The target is a DinB family protein from Bacillus tianshenii.

Target sequence: MNKSEIIQHHQTFMNFARSLDGLSESQWRAPISHEKWTVAEVIGHLIPWDEFVLHKRIPYFLTGETLPAAPNPNVVNELGARDARMEEKDVTISRFLSTRRQLMEEIEQIEEHYWEQEITIGTTTINLFDYFVDLARHDGHHAAQIKALL

Starting minibinder sequence: RRRRRIRRLIRLLRSFLARMSPEQRKAFKKYLRVLRRRFYDDDDDDDDDDDDDDFDDYLDDVEDAIYYFVFWVLIGGAEDPVFFP

Structure prediction before any mutation:
């Protein structure tokens, strides 16, 4: 997957999220599977993770500075899921779209030579293509979960 | 359908295990044992359609675990694995 395909993924995933505005409240609040998050919580948890990537990963990849420590993922996940439980559907979707658009714009501005540069996160070394491909796979997994429900 | 899904999950699992540290592999295998234990702790050899649904639910949990572990690795890895709902 190249940079252009990564950008296309984000556009496609934003269009998918936008279409969820057509869900009924019962669909939006339905668990994606037994004892799992609801559709709302799945979308909501992506927001603080996108903010983390946008503010605490991309700028540090580009400067070569030491990466900030990752937060506790349970805390971040619950923050996003909790906010989605307390918000109206259109508010959650609008917040997701706004944050993901900023992320896509920052990815688009990343100069070509950075994309094959290796980065180390904890004990893992990957290049920037693989980093964003893995994030796209995470989106795809959740899209598939939501589509299976509907 | 199920056979093709299992092959896909095995390939996905192999690719991520190859990228995990020994500590990450140990943590991930521990979580998979918890999922397997929940599946088998449904008890008794009843031959109704619930067995197929339970196995599909198990595969859902395994797939979730793979993607959540990838995300955990990408964000810089907590010392211990985290289990998502």
């Amino acid at each position: 997957m190249n940079k252009s395909e990564i950008i296309q993924h984000h556009q496609t995933f934003m269009n998918f999220a936008r279409s969820l505005d057509g869900l009924s409240e019962s669909q939006w609040r339905a668990p994606i599977s037994h004892e799992k998050w609801t559709v709302a919580e799945v979308i909501g948890h992506l927001i603080p993770w996108d903010e983390f990537v946008l503010h605490k990963r991309i700028p540090y990849f580009l400067t070569g500075e030491t990466l900030p420590a990752a937060p506790n993922p349970n805390v971040v996940n619950e923050l996003g899921a909790r906010d989605a439980r307390m918000e109206e559907k259109d508010v959650t979707i609008s917040r997701f779209l706004s944050t993901r658009r900023q992320l896509m714009e920052e990815i688009e501005q990343i100069e070509e030579h950075y994309w094959e540069q290796e980065i180390t996160i904890g004990t893992t070394t990957i290049n920037l293509f693989d980093y964003f491909v893995d994030l796209a796979r995470h989106d795809g997994h959740h899209a598939a979960q939501i589509k299976a429900l509907l | 359908r199920r056979r093709r899904r299992i092959r896909r999950l095995i390939r996905l699992l192999r690719s991520f295990l190859a990228r995990m540290s020994p500590e990450q592999r140990k943590a991930f295998k521990k979580y998979l044992r918890v999922l397997r234990r929940r599946f088998y702790d449904d008890d008794d050899d009843d031959d109704d359609d619930d067995d197929d649904d339970d196995f599909d639910d198990y595969l859902d949990d395994v797939e979730d675990a793979i993607y959540y572990f990838v995300f955990w690795v990408l964000i810089g890895g907590a010392e211990d694995p985290v289990f998502f709902p």

All structures and effects on binding described here are computed predictions, not measurements.

If the binder takes on Asp61Ala, Phe71Met, Phe83Met and Phe84Tyr, its predicted engagement with the target is preserved. Met71, on the binder's third helix, packs against the target's Trp49, Leu135 and His138 as phenylalanine does, so a flexible nonpolar chain appears an adequate substitute. Ala61 gives up a salt bridge to the target's Lys36, and loop positions 83 and 84 had little contact to lose. The starting design remains the parent.

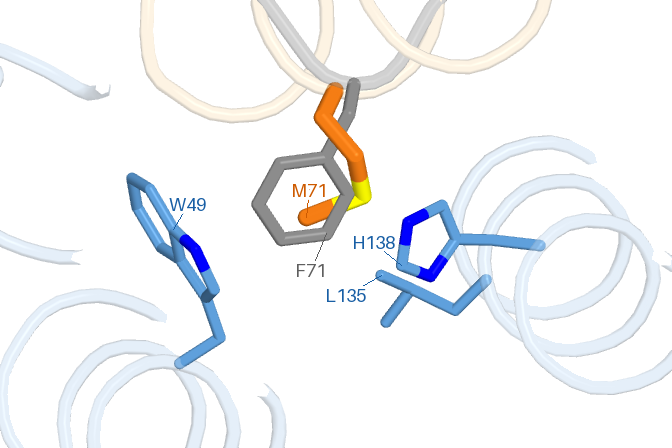
Phe71Met beside the target's Trp49, Leu135 and His138, with the old side chain gray, the new one orange and target residues blue. Each close-up shows one of several predicted models, with close polar atoms joined by dashes; the text follows the consensus of the predictions, so the two can differ.

The predicted consequence of Asp60Lys, Asp64Thr, Val70Asp and Phe71Tyr is greatly weakened binding. The mutant has no reliable placement, so only the parent's contacts offer clues. Threonine cannot reproduce the salt bridge from Asp64 to the target's Lys36, and Asp70 would put a negative charge where valine rests against the target's Asp134. Either could be costly.

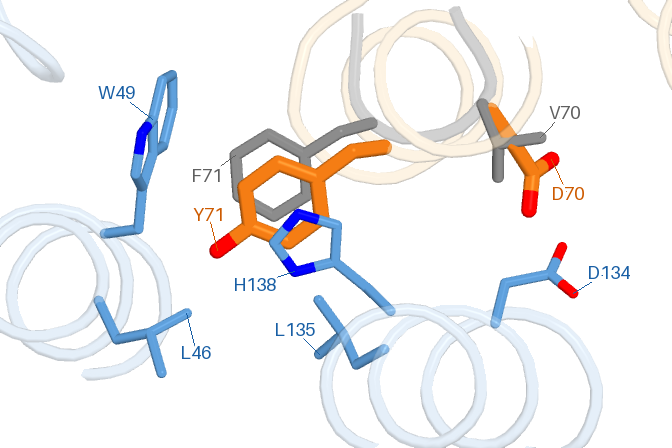
Phe71Tyr and Val70Asp with the target's Leu46, Trp49, Asp134, Leu135 and His138.

With Glu63Leu, Phe71Val and Val82Tyr introduced, predicted affinity falls. The shorter Val71 keeps the target's Trp49 and His138 but no longer reaches Leu135. Leu63 only grazes the target's His141, against which glutamate packs, and Tyr82 loses the contact with its Asn74. A new salt bridge from the binder's Arg19 to the target's Asp130 apparently cannot offset the thinner packing.

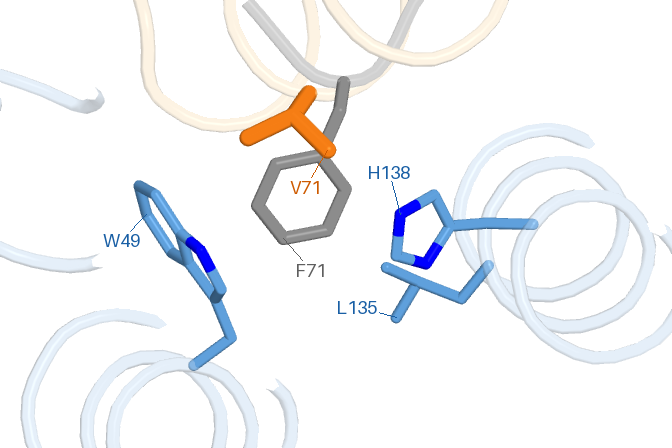
Phe71Val with the target's Trp49, Leu135 and His138.

Against the parent, the mutant carrying Tyr67Leu, Tyr68Leu, Leu74Met and Ile75Val is predicted to be weaker. No dependable complex emerges. In the parent, the Tyr67 ring lies against the target's Arg137 and His141, Leu74 meets its Tyr131, Asp134 and Leu135, and Ile75 meets its Trp49, Phe52, Ala70 and Pro73. These substitutions look mild, but reshaping so much packing at once may spoil the fit.

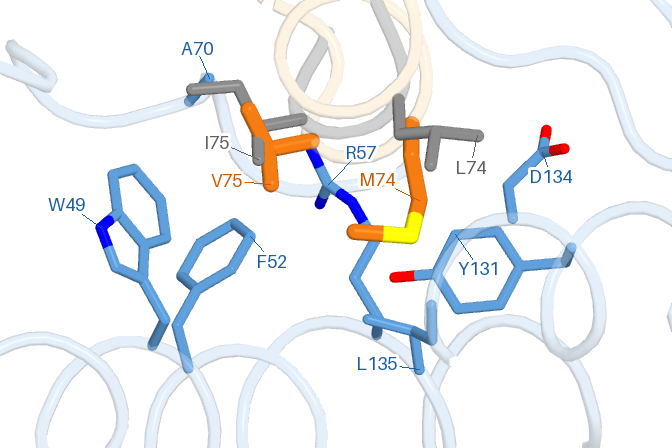
Ile75Val and Leu74Met amid the target's Trp49, Phe52, Tyr131 and Leu135.

The Tyr68Glu, Asp80Glu mutant is expected to bind about as tightly as the parent. Tyr68 has no lasting contact, whereas Glu68 hydrogen bonds to the target's His138 and His142. Position 80 stays free of the target. The new bonds bring no evident gain, perhaps because a carboxylate must shed water to form them, and the parent is retained.

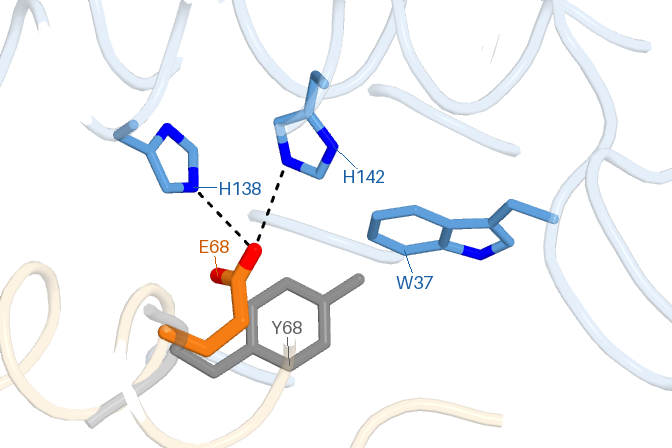
Tyr68Glu with the target's Trp37, His138 and His142.

If the binder acquires Ser21Gly, Asp64Glu, Tyr67Ser and Phe84Leu, its predicted engagement is impaired. Glu64 keeps the salt bridge to the target's Lys36 but loses aspartate's hydrogen bonds to His141 and Gln145, suggesting that length matters as well as charge. Ser67 still touches the target's His141 but falls short of Arg137. Positions 21 and 84 are marginal, and new contacts from the binder's Leu12 and Gln24 do not make up the difference.

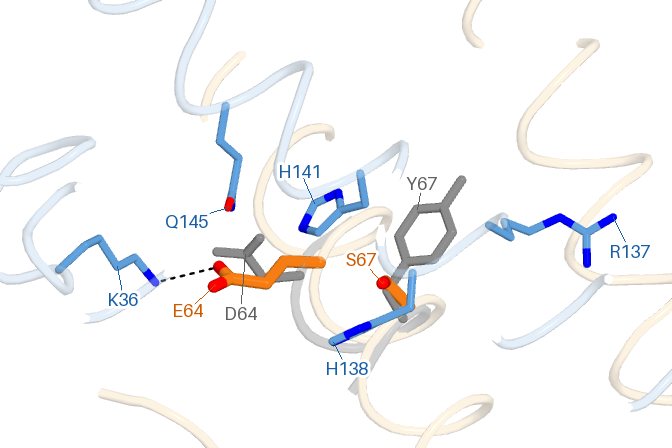
Asp64Glu and Tyr67Ser with the target's Lys36, Arg137, His141 and Gln145.

Arg19Asn, Tyr68His, Phe71Tyr and Pro85Lys together weaken predicted binding. On the binder's first helix, neutral Asn19 forfeits arginine's salt bridge to the target's Asp134, a plausible source of the loss. Lys85 also loosens the contact with the target's Trp37. Tyr71 keeps phenylalanine's partners, although it brings a hydroxyl into largely nonpolar surroundings, and His68 adds a hydrogen bond to the target's His142.

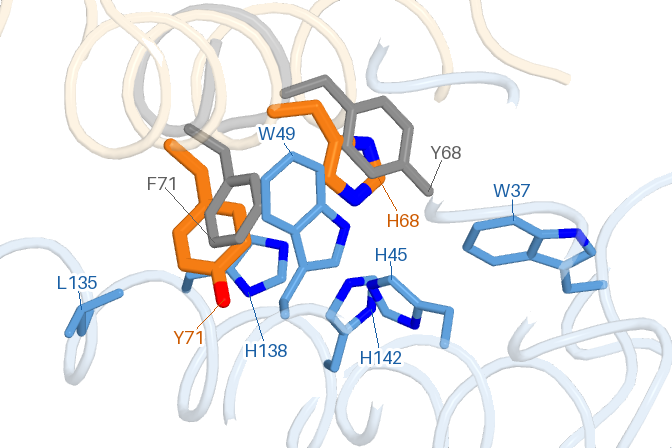
Phe71Tyr and Tyr68His with the target's Trp49, Leu135, His138 and His142.

With Asp61Glu, Glu63Asp and Val73Pro in place, computed affinity drops. The mutant finds no convincing position on the target. The two acidic swaps keep their charge but alter their reach toward the target's Lys36 and His141. Proline is the likelier culprit: it replaces a valine that packs on the target's Thr124 and, lacking an amide hydrogen, may distort the third helix.

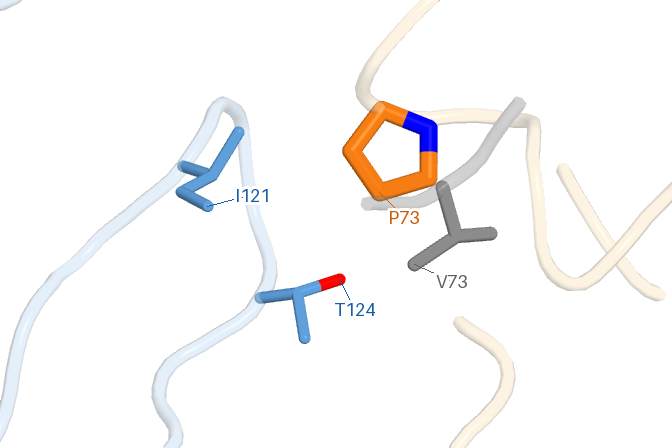
Val73Pro, overlaid on the parent's pose, near the target's Ile121 and Thr124.

Compared with the parent, the Ile75Met, Pro85Gln mutant is predicted to be roughly equivalent. Met75 keeps the target's Trp49 and Phe52 and the backbone hydrogen bond to Arg57, while trading Ala70 and Pro73 for Val53. This hydrophobic patch seems to accept more than one shape. Gln85 lets go of the target's Trp37 with no apparent penalty. The parent is unchanged.

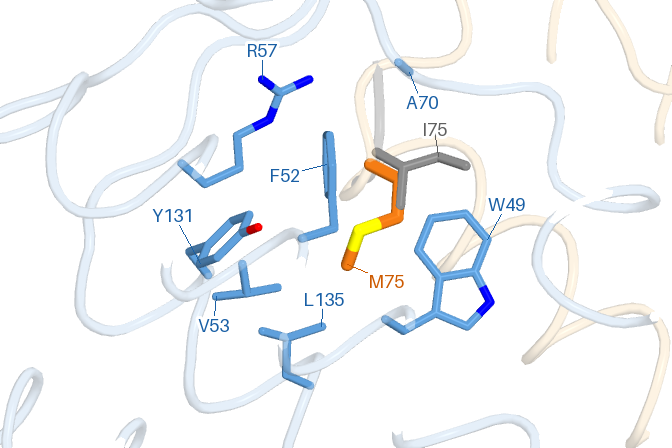
Ile75Met with the target's Trp49, Phe52, Val53, Arg57 and Ala70.

The mutant with Tyr67Thr, Phe71His, Val73Leu and Pro85Ala is expected to bind far less tightly than the parent. Its placement is too uncertain to yield contacts. Threonine removes the ring that covers the target's Arg137 and His141, and histidine would bring polar atoms to its Trp49 and Leu135. Altering these neighboring helical turns together may undermine the center of the interface.

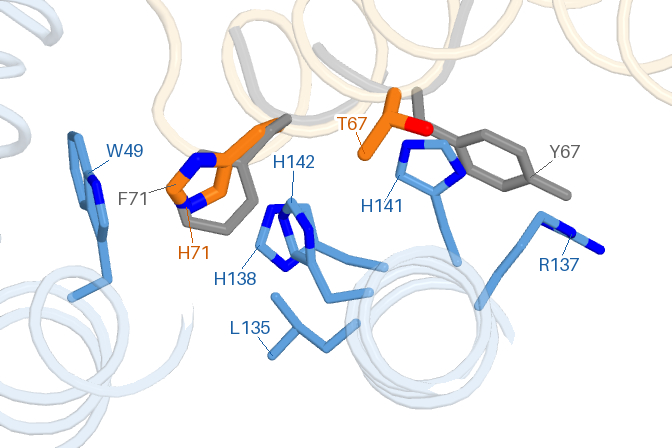
Phe71His and Tyr67Thr with the target's Trp49, Leu135, Arg137 and His141.

If the binder takes on Arg19Leu, Asp64Gln, Val82Gln and Phe84Val, its engagement will likely be severely impaired. Here too there is no trustworthy complex. The mutations remove the charges behind two salt bridges, from Arg19 to the target's Asp134 and from Asp64 to its Lys36. Losing both anchors is a reasonable explanation, though the two loop changes may contribute.

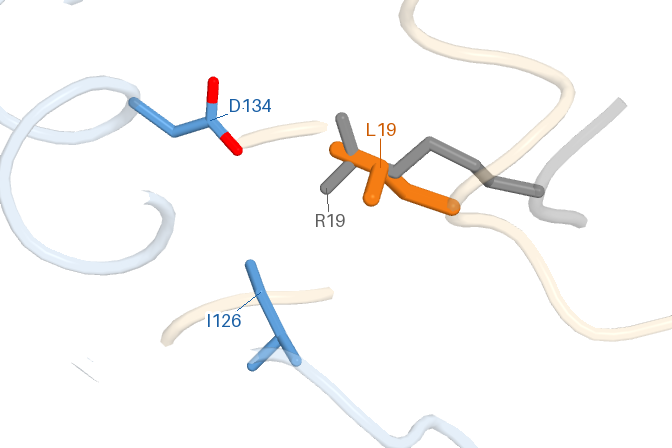
Arg19Leu near the target's Ile126 and Asp134.

The computed consequence of Asp64Asn and Leu74Gln is weaker binding. Asn64 keeps the hydrogen bonds to the target's His141 and Gln145 but cannot form the salt bridge to Lys36. Polar Gln74 merely brushes the target's Ile121 and Tyr131, giving up leucine's packing. The binder's adjacent Ile75 also loses its hold on the target's Phe52 and Arg57. Lost charge and lost nonpolar contact may both matter.

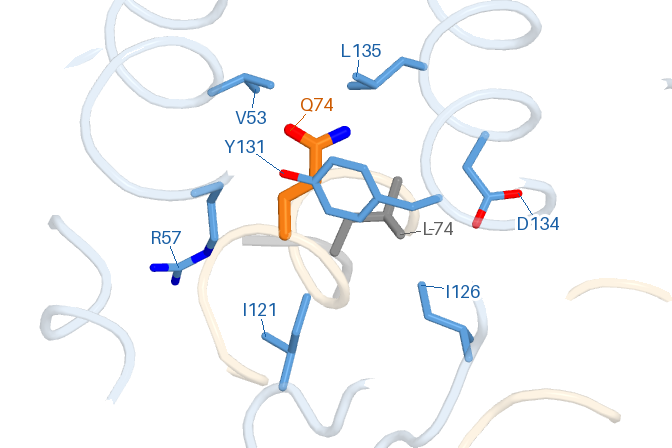
Leu74Gln with the target's Ile121, Tyr131, Asp134 and Leu135.

With Trp72Ala, Asp80Glu and Pro85Arg introduced, predicted affinity rises. The bulky Trp72 hardly touches the target's Pro73, yet the small Ala72 packs against it. The binder's Ile75 leaves the target's Trp49 and Phe52 for Tyr131, with which it packs and forms a backbone hydrogen bond. Arg19 gains a backbone hydrogen bond to the target's Thr124, while Leu74 loses its Asp134 contact. Neither Glu80 nor Arg85 holds the target, so removing the indole may be what lets the helix settle differently, although that mutation is not tested alone. This mutant becomes the parent.

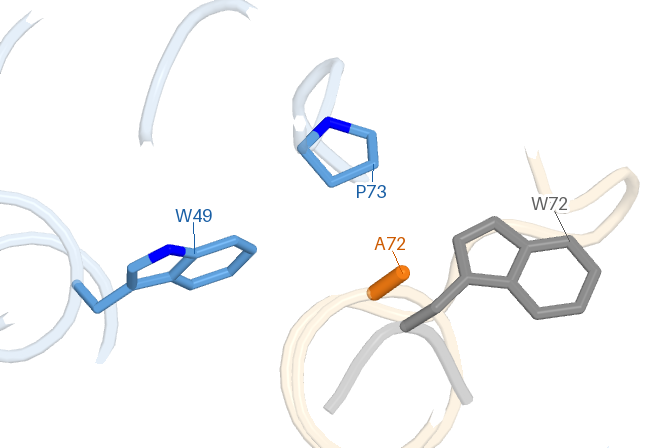
Trp72Ala with the target's Trp49 and Pro73.

Relative to this parent, the Phe16Ile, Tyr68Phe, Ile75Val mutant is predicted to bind about equally well. Tyr68 now packs on the target's Pro73 and hydrogen bonds to its Asn74. Phenylalanine packs on both, so the hydroxyl seems dispensable. Val75 preserves isoleucine's contacts with the target's Tyr131 and Leu135, and Ile16 loses only glancing ones. These mutations are not carried forward.

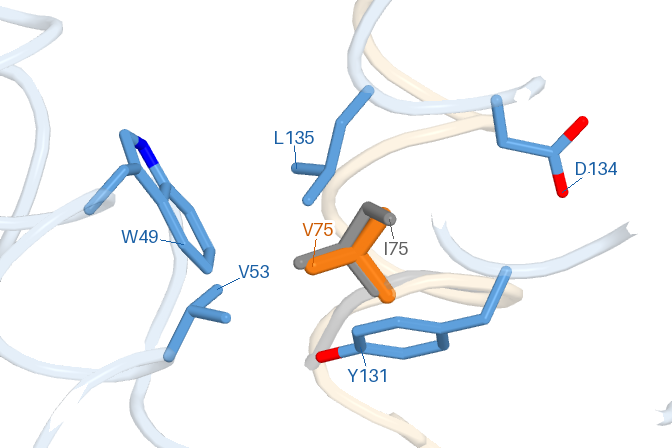
Ile75Val with the target's Trp49, Tyr131 and Leu135.

The Ser15Thr, Arg19Lys mutant is expected to bind more tightly than the parent. Like arginine, Lys19 forms a salt bridge with the target's Asp134 and a backbone hydrogen bond with Thr124, and sits near the like charge of Arg137. Thr15 skims that same arginine, as serine does. The unchanged contacts do not explain the gain. Both mutations pass into the new parent.

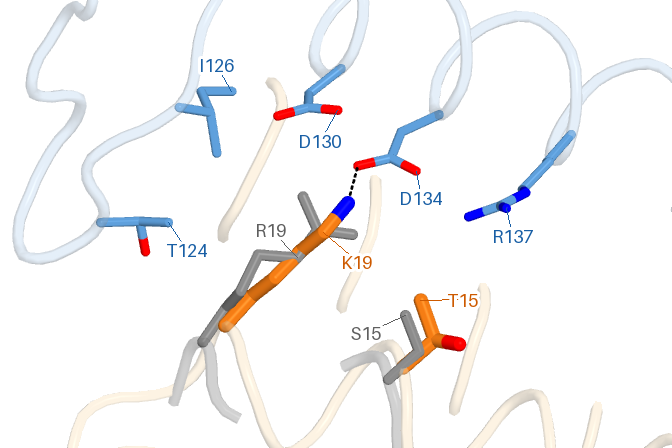
Arg19Lys and Ser15Thr with the target's Thr124, Asp134 and Arg137.

If the binder adopts Glu63Asp, Gly76Ala and Phe84Gln, its predicted engagement is reduced. Asp63 still packs on the target's His141, and Gln84 now packs on its Asn74. Ala76 keeps the backbone hydrogen bond to the target's Arg57 and adds contact with Trp49. Elsewhere, the binder's Ile75 gains the target's Asp134, but Val70, Phe71 and Glu79 lose its Asp134, Leu46 and Thr123, respectively. The added methyl group at the helix end may nudge the binder out of position.

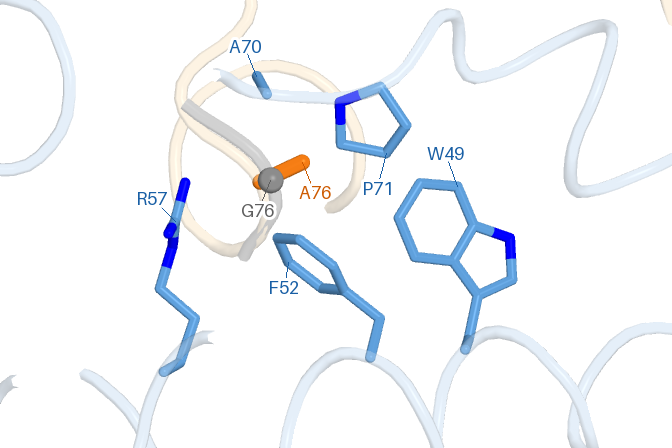
Gly76Ala with the target's Trp49, Phe52 and Arg57.

The predicted consequence of Phe39Ala, Asp49Ala, Tyr67Phe and Phe71Ala is stronger binding. Binder positions 39 and 49 make no steady contact before or after. Phe67 retains tyrosine's packing on the target's Arg137, His138 and His141. Ala71 keeps only the target's Trp49, relinquishing Leu46, Leu135 and His138. The binder's Glu63 gains a hydrogen bond to the target's His141, while Lys19 loses its bond to Thr124. Less bulk may let the helix seat better, but the contacts alone do not account for the improvement. All four mutations enter the parent.

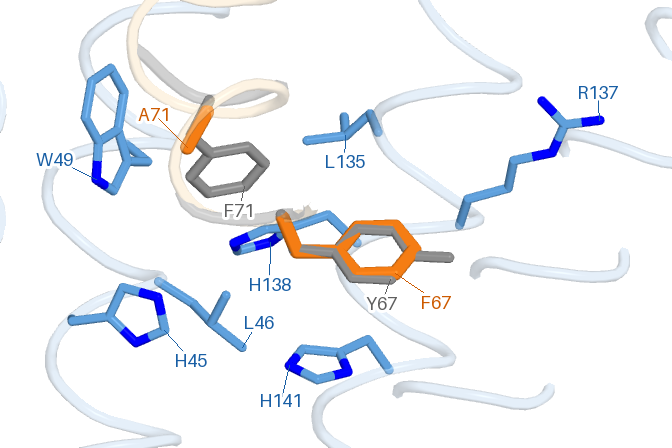
Tyr67Phe and Phe71Ala with the target's Trp49, Leu135, Arg137, His138 and His141.

With Ala71Phe and Ile75Met introduced, predicted affinity falls sharply. Phe71 regains the target's Leu135 and His138, and Met75 turns from its Tyr131 toward Trp49, Phe52, Val53 and Arg57. Binder residues 73 and 74 gain packing too, but Phe16 leaves the target's Asp134 and Arg137, and Glu63 loses its hydrogen bond to His141. Phe71 and Met75 are tolerated together in the starting background, so the cost probably depends on context: here their bulk may displace the helix from a better position.

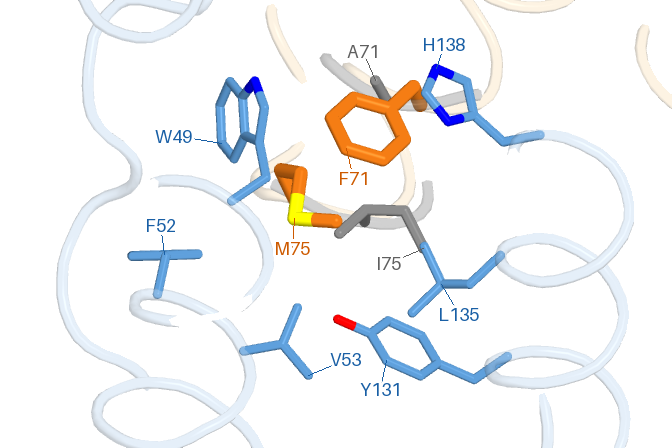
Ile75Met and Ala71Phe with the target's Trp49, Phe52, Val53, Tyr131, Leu135 and His138.

The best design is therefore the last parent, carrying Ser15Thr, Arg19Lys, Phe39Ala, Asp49Ala, Tyr67Phe, Phe71Ala, Trp72Ala, Asp80Glu and Pro85Arg. Its interface is modelled with confidence, and it is predicted to bind far better than the starting design.

Final sequence: RRRRRIRRLIRLLRTFLAKMSPEQRKAFKKYLRVLRRRAYDDDDDDDDADDDDDFDDYLDDVEDAIFYFVAAVLIGGAEEPVFFR

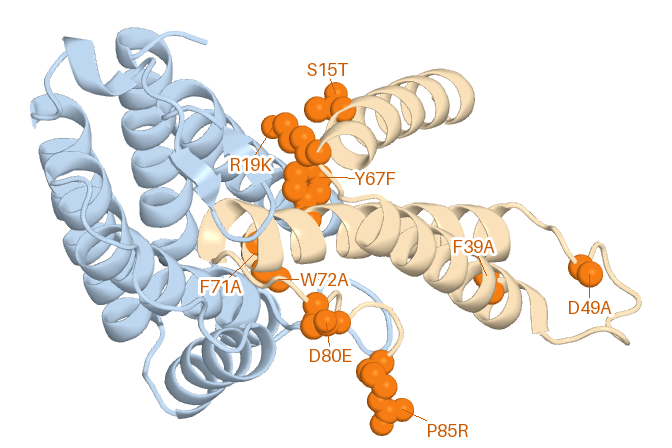
The whole final complex, with the target pale blue, the binder pale orange and side chains that differ from the start as orange spheres.

For this target, the predictions favor an interface carried by the binder's third helix, with support from the first. Aspartate at 64 pairs with the target's Lys36 while hydrogen bonding to His141 and Gln145, and glutamate at 63 also engages His141. An aromatic ring at 67 covers the target's Arg137, His138 and His141, and a positive residue at 19, lysine in the best design, meets its Asp134. Nonpolar residues suit 70, 74 and 75, with isoleucine or valine at 75 against the target's Tyr131 and Leu135. The best arrangement has alanine at 71 and 72, beside the target's Trp49 and Pro73, and glycine at 76. Positions 61, 68, 80 and 83 to 85 appear more permissive.

Because the mutations come in groups, the warnings are inferences. The predictions argue against removing the charge at 19 or 64, losing the ring at 67, putting an acid at 70 or a polar group at 74, and placing proline within the third helix. Once 71 and 72 are small, they also disfavor adding bulk at 71 and 75 together, even though it creates more contacts.